The starting design was a nanobody set against a mostly helical face of its target, a putative death-on-curing protein from Bacillales.

Target sequence: MVYYLTAEEIIFLHYTIMEMYDDAEQAGIKFPDKFAWMLERPKTKLFGEEQFPSIIEKACCYYHSIATGHIFHNGNKRTALAVFVTFLDLNGYELTMTNKEAEDFTVYLAEDAKFRGNDCIQHLVRELKDYIRPIQKQKE

Starting nanobody: DVQLQASGGGSVQAGGSLRLSCVASQNISSLYTMGWYRQVPGSQRERVALITSLSTIYAGSVEGRFTISRDNAKNSIYLQMNNLKPEDSAVYYCRANNGNTYWGQGTQVTVSS

The predicted pose of the binder on its target:
Amino acid sequence: MVYYLTAEEIIFLHYTIMEMYDDAEQAGIKFPDKFAWMLERPKTKLFGEEQFPSIIEKACCYYHSIATGHIFHNGNKRTALAVFVTFLDLNGYELTMTNKEAEDFTVYLAEDAKFRGNDCIQHLVRELKDYIRPIQKQKE
Amino acid sequence: DVQLQASGGGSVQAGGSLRLSCVASQNISSLYTMGWYRQVPGSQRERVALITSLSTIYAGSVEGRFTISRDNAKNSIYLQMNNLKPEDSAVYYCRANNGNTYWGQGTQVTVSS
């Protein structure tokens, strides 16, 4: 049902992004424990209940963890956006922001204090839900 | 902006094979996902196959019969369609995502019984 990204897929995407921006020498995982937590976060259950049951919530888990967690030596924002969009796409959704809008939002996510604390995923979902839709049909 | 050109459609008898091609206007290694969708007139587009750098995903109705592949050197993805059935008849569209969504022009596949 849900297509979760594997560690191998995220690492490959990270290195691809870093090579694309001619930054491959600064690629790689900086904090392996944070990387491992990022992989498991969208699957979080408390008392048998999924904490992030929707595709959008799960996508925001990846996006938030990578953008704010300093998981990689460099390229965290670019990797976060690429992982976010890839997860959405694999699960039948698309982000409707332009590249510029998405890049600016990623900086905002990484820097703004509202995305710290217990409800950060809910805040992120609230701001992004109107820009995430099922993959486009024949005509809108 | 990414431009996509789909080709390789045509008419075949049931049980036959076709290979679709989709050429991108920029290096496909910069695209997060690519894939094929199909549409019968009056219906919604359905996802047929997706490819990332490491993974492929197929619709259940085509799994085992269709194979998506990529060739970075030619900036192309392909859909090898084997054991074609009349219900596979549709317009096939190539799609790509790099943060934005791009669609190619359709290519018609017609499978006669």
């Amino acid at each position: 049902m849900v297509y979760y990204l594997t560690a191998e897929e995220i690492i490959f995407l990270h290195y691809t992004i870093m090579e694309m921006y001619d930054d491959a020498e600064q690629a790689g995982i900086k904090f392996p424990d944070k990387f491992a937590w990022m992989l498991e976060r969208p699957k979080t259950k408390l008392f048998g209940e999924e904490q992030f049951p929707s595709i959008i919530e799960k996508a925001c888990c990846y996006y938030h963890s990578i953008a704010t967690g300093h998981i990689f030596h460099n390229g965290n924002k670019r990797t976060a956006l690429a992982v976010f969009v890839t997860f959405l796409d694999l699960n039948g959704y698309e982000l409707t922001m332009t590249n510029k809008e998405a890049e600016d939002f990623t900086v905002y996510l990484a820097e703004d204090a509202k995305f710290r604390g217990n409800d950060c995923i809910q805040h992120l979902v609230r701001e992004l839900k109107d820009y995430i839709r099922p993959i486009q049909k024949q005509k809108e | 902006d990414v431009q996509l050109q789909a080709s390789g459609g045509g008419s075949v008898q049931a049980g036959g094979s076709l290979r679709l091609s989709c050429v991108a206007s920029q290096n496909i290694s910069s695209l997060y996902t690519m894939g094929w969708y199909r549409q019968v007139p009056g219906s919604q587009r359905e996802r047929v196959a997706l490819i990332t750098s490491l993974s492929t995903i197929y619709a259940g109705s085509v799994e085992g019969r269709f194979t998506i592949s990529r060739d970075n050197a030619k900036n192309s993805i392909y859909l090898q369609m084997n054991n074609l059935k009349p219900e596979d008849s549709a317009v096939y569209y190539c799609r790509a995502n790099n943060g934005n969504t791009y669609w190619g022009q359709g290519t018609q596949v017609t499978v006669s019984s």

All structures and effects on binding came from computation, not measurement. Residues are numbered sequentially along each chain, without an antibody scheme.

In the binder's first antigen-binding loop, CDR1, Y32 lay against target I17, A82 and V85, while T33 touched target T86 and hydrogen-bonded to D89. CDR2 covered target Y3, E8, E9, F12, D89 and L90. In CDR3, R95 formed salt bridges with target D89 and E94, and N100 met target N99. From the framework, Y37 rested on target I135, and R47 hydrogen-bonded to the target backbone at D89 and L90. Each mutant was made from, and compared with, the best design so far, called the parent.

The first change, G99Q in CDR3, was predicted to boost binding. Glycine had only grazed target V85 and N99, whereas glutamine lay against target L81, probably covering surface that glycine could not reach. Framework Q44 also gained a hydrogen bond to target Q136. This mutant became the parent.

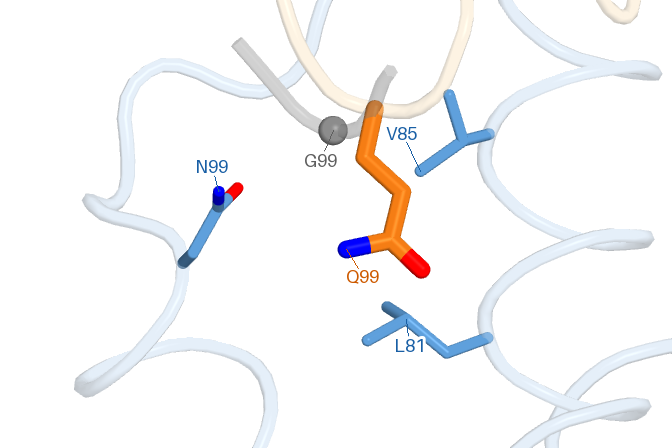
G99Q beside target L81, V85 and N99, with the old side chain in gray, the new one in orange and target residues in blue. These views use one predicted model apiece and draw its polar contacts as dashes; the text follows the consensus of the predictions, so the two can differ.

Together, S55H and I57L in CDR2 were predicted to diminish binding sharply. Binder S55 had hydrogen-bonded to target E9, and I57 had rested on target Y3 and L90. The mutant could not be placed reliably and was dropped. Histidine may have been too large for the serine's site, although either change could have been responsible.

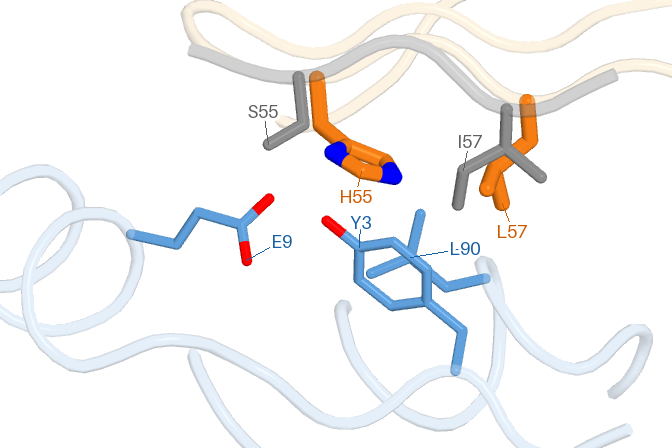
S55H and I57L with target Y3, E9 and L90.

The CDR3 pair Q99L and N100I diminished predicted binding. Leucine kept the contact with target L81, and isoleucine sat against target N99, which the parent's N100 only brushed. These contacts did not explain the loss, and both polar residues were retained.

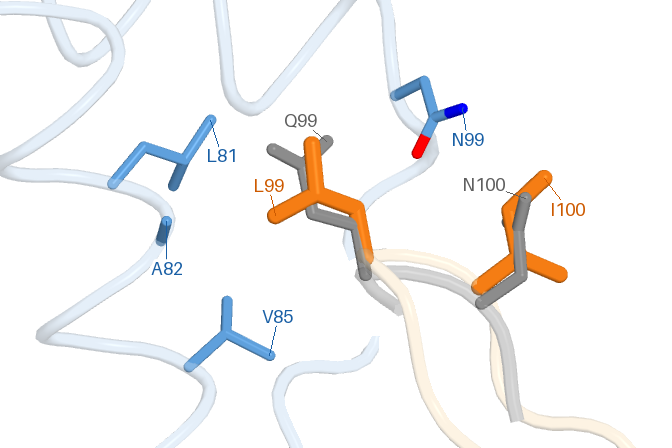
Q99L and N100I near target L81, A82, V85 and N99.

Combining S29F in CDR1 with R95N in CDR3 was predicted to diminish binding greatly. Binder S29 had scarcely reached target T16, but R95 had paired with target D89 and leaned on I135. Short, neutral asparagine cannot form a salt bridge, a plausible reason that no dependable pose emerged, though the bulky phenylalanine may have contributed. The parent stood.

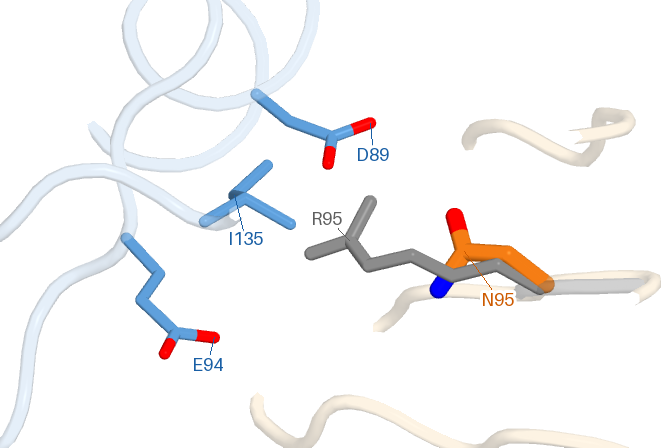
R95N laid onto the parent's pose, with target D89, E94 and I135.

With T33Y in CDR1 and T52H in CDR2, predicted binding was much diminished. In the parent, T33 hydrogen-bonded to target D89 and T52 to target E9. Rings probably fitted poorly where small hydroxyl-bearing side chains had met these carboxylates, but the mutant's position was too uncertain to tell. Neither change was kept.

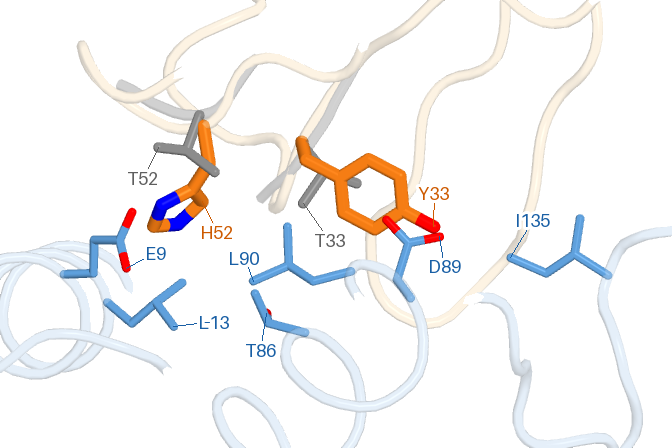
T33Y and T52H laid onto the parent's pose, near target E9, L13, T86, D89 and L90.

A mutant carrying T33P and the CDR2 change L50P was predicted to diminish binding severely. Binder T33 had supplied a hydrogen bond to target D89, and L50 had lain on target L90. Proline has neither a hydroxyl nor a backbone amide hydrogen, so it may have disturbed both the interface and the nanobody's fold. No convincing complex was modelled, and the pair was discarded.

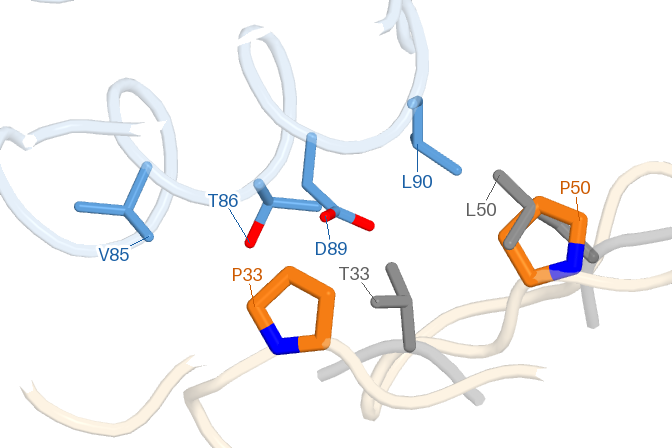
T33P and L50P with target V85, T86, D89 and L90.

The neighboring CDR2 changes S53Y and L54I were predicted to boost binding greatly. Serine had touched only target F12, whereas tyrosine spread across F12, L13 and T16. Isoleucine kept leucine's contacts with target E8 and E9 and added F12. Fuller burial of this helix's nonpolar surface probably outweighed the loss of binder Q44's bond to target Q136, although the credit could not be divided between the changes. Both joined G99Q in the new parent.

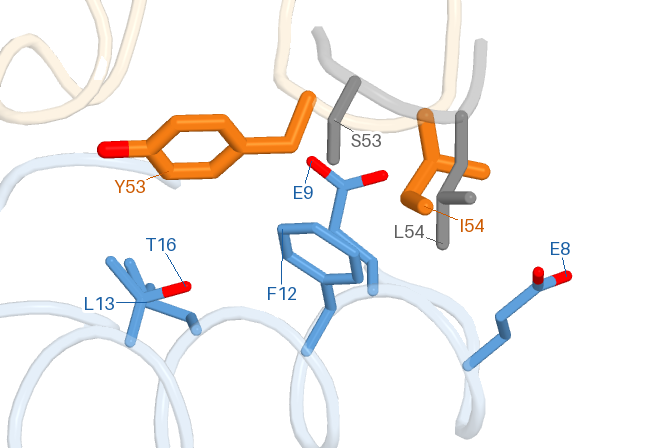
S53Y and L54I with target E8, E9, F12, L13 and T16.

In CDR3, N97L with N98Y was expected to diminish binding. Leucine added target V85 and T86 to the existing D89 contact, and tyrosine reached target M20, where asparagine had only skimmed V85. Other contacts appeared with target N99 and K137. However, binder R95 lost its salt bridge to target E94, T33 its packing on target D89, and R45 its contact with target Q138. The gains apparently did not repay these losses, so the parent remained.

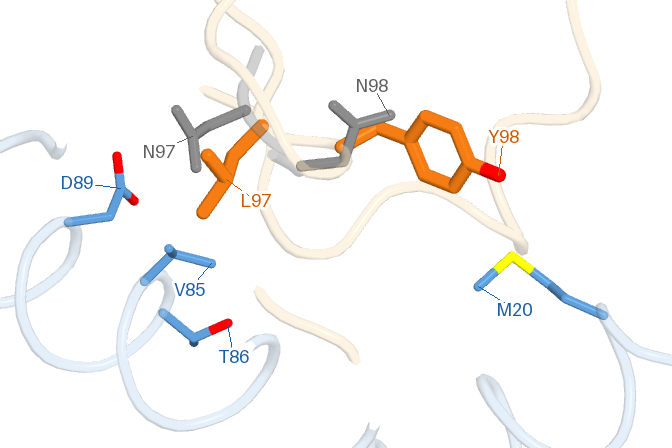
N97L and N98Y beside target M20, V85, T86 and D89.

The single CDR3 change T101V diminished computed binding. Valine resembles threonine in shape but has a methyl in place of the hydroxyl, so it still touched target E94 but could not hydrogen-bond to it. A new bond from binder N97 to target D89 seemingly failed to compensate, and threonine stayed.

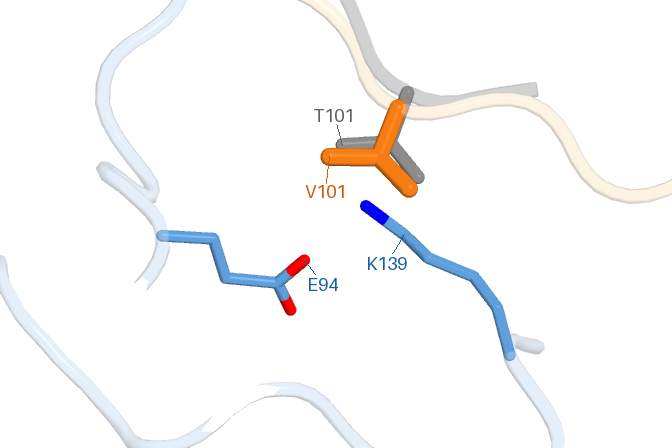
T101V with target E94 and K139.

Pairing I54K in CDR2 with N97Y in CDR3 was predicted to diminish binding substantially. Lysine found no lasting partner where isoleucine had met target E8, E9 and F12, despite the acidic residues there. Tyrosine touched target V85 as well as D89, but the binder shifted, and its Y32, T33 and Y37 lost packing against target I17, D89 and I135, respectively. Either change might have caused the shift, and neither was retained.

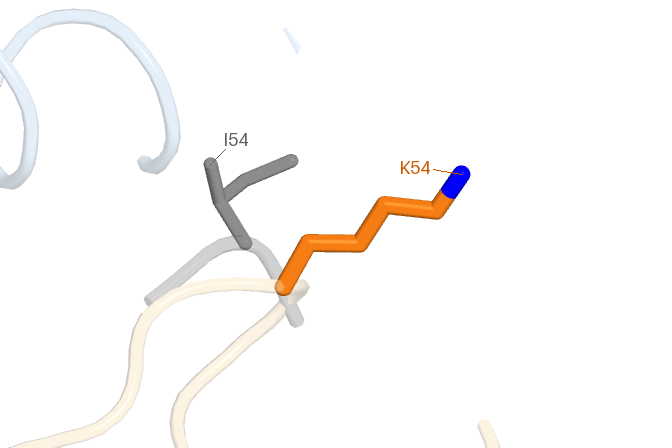
I54K with the parent laid onto the mutant's pose and no target residue near enough to draw.

Predicted binding diminished when Y32W in CDR1 was combined with I54L in CDR2. Tryptophan kept tyrosine's contacts with target L13, A82 and V85 but lost I17, and binder N97 drew away from target D89. Leucine touched the same residues as isoleucine. This suggested, without proving, that the larger ring fitted less well. The parent was kept.

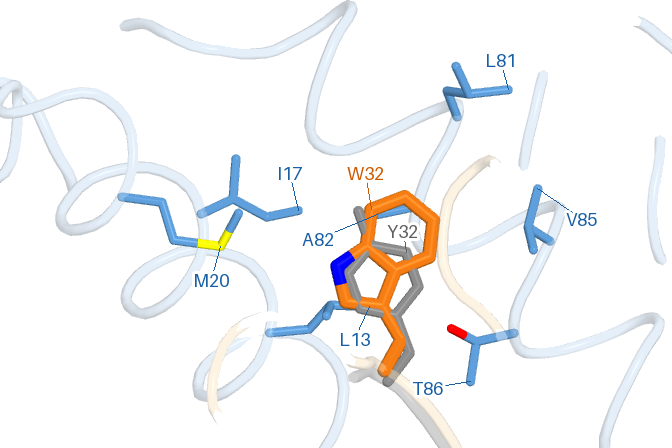
Y32W among target L13, I17, M20, L81, A82, V85 and T86.

The changes Y32R and R95K were predicted to diminish binding steeply. Arginine put a charge where binder Y32 had faced the nonpolar target residues L13, I17, A82 and V85. Lysine preserved the charge of binder R95 but lacked the broad guanidinium group that had bridged target D89 and E94. Either could explain why this mutant had no reliable pose, and it was set aside.

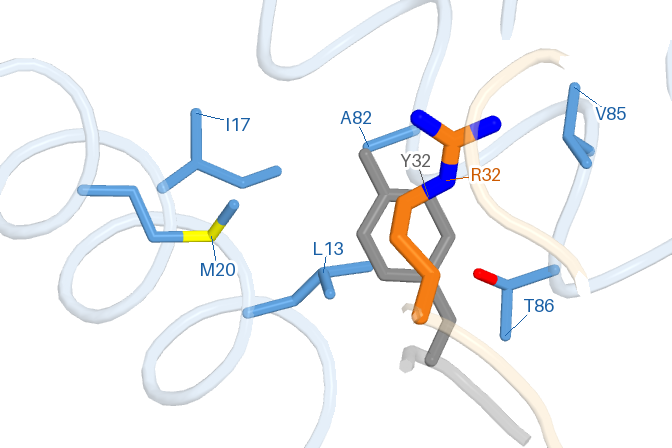
Y32R among target L13, I17, M20, A82, V85 and T86.

On its own, S55G in CDR2 greatly diminished predicted binding. It removed the hydroxyl that bonded to target E9 and left the binder's placement uncertain. That bond was probably important, although glycine may also have loosened the loop. Serine was retained.

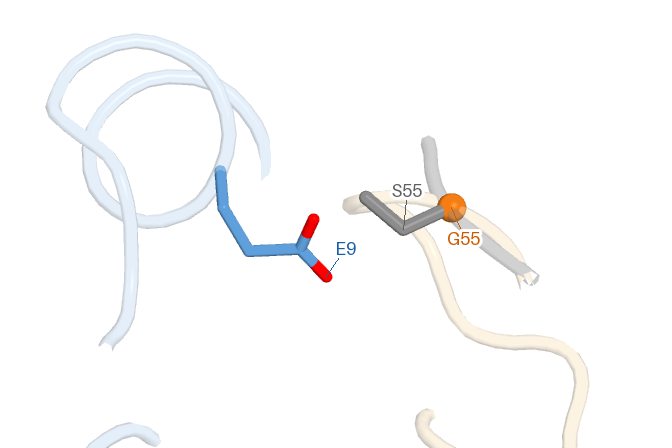
S55G laid onto the parent's pose, with target E9.

T33Y, now made alone, was predicted to diminish binding drastically. Threonine had nestled against target D89 and hydrogen-bonded to it, while the tyrosine mutant gave no trustworthy complex. The change was thus damaging even without T52H, probably because the site had little room for a ring, and it was rejected.

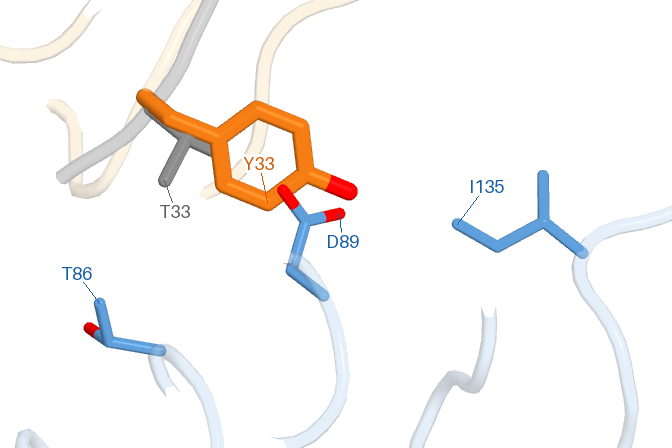
T33Y laid onto the parent's pose, with target T86, D89 and I135.

The CDR2 changes Y53G and I54G left predicted binding far diminished. Binder position 53 gave up target L13 and T16 and merely grazed F12, while position 54 lost its hold on target E8, E9 and F12. The result fitted the idea that these side chains covered the helix, though added flexibility could also have mattered. Both were left as in the parent.

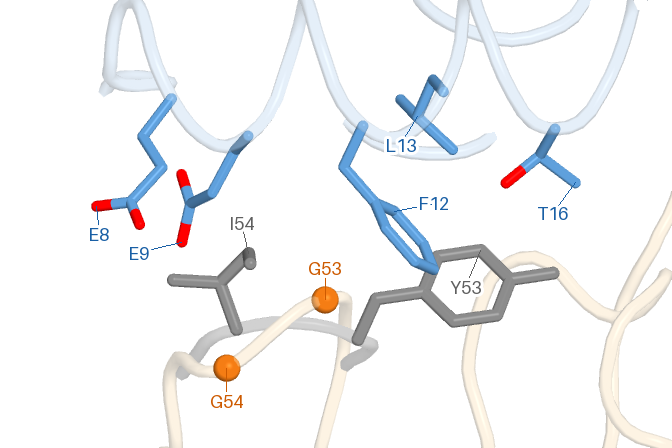
Y53G and I54G with target E8, E9, F12, L13 and T16.

The best design overall carried G99Q, S53Y and L54I. Together they were predicted to boost binding greatly over the start, and the interface was modelled with confidence.

Final nanobody: DVQLQASGGGSVQAGGSLRLSCVASQNISSLYTMGWYRQVPGSQRERVALITYISTIYAGSVEGRFTISRDNAKNSIYLQMNNLKPEDSAVYYCRANNQNTYWGQGTQVTVSS

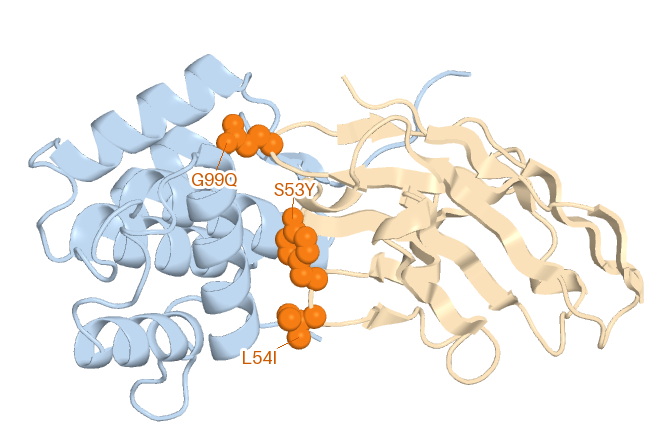
The final complex, with the target in pale blue, the binder in pale orange and the side chains from S53Y, L54I and G99Q as orange spheres.

Against this target, the predictions favored well-fitted nonpolar packing bordered by specific polar bonds. The packing came from binder Y32 on target L13, I17, A82 and V85, and from an aromatic residue at binder position 53 and a branched aliphatic one at 54 around target F12. Glutamine suited binder position 99, where it finally both lay on target L81 and hydrogen-bonded to target N99.

The target's acidic residues were best met by small hydroxyl-bearing side chains and an arginine: binder T33 at target D89, binder S55 and probably T52 at target E9, binder T101 at target E94, and binder R95 between target D89 and E94. The evidence for binder positions 32, 52, 53, 54 and 95 came only from paired changes. The predictions argued against removing those hydroxyls or replacing their small side chains with rings, against proline or glycine at the contact positions tested, and against charge on the nonpolar patches. Extra hydrophobic bulk in CDR3 brought no predicted benefit, even where it added contacts.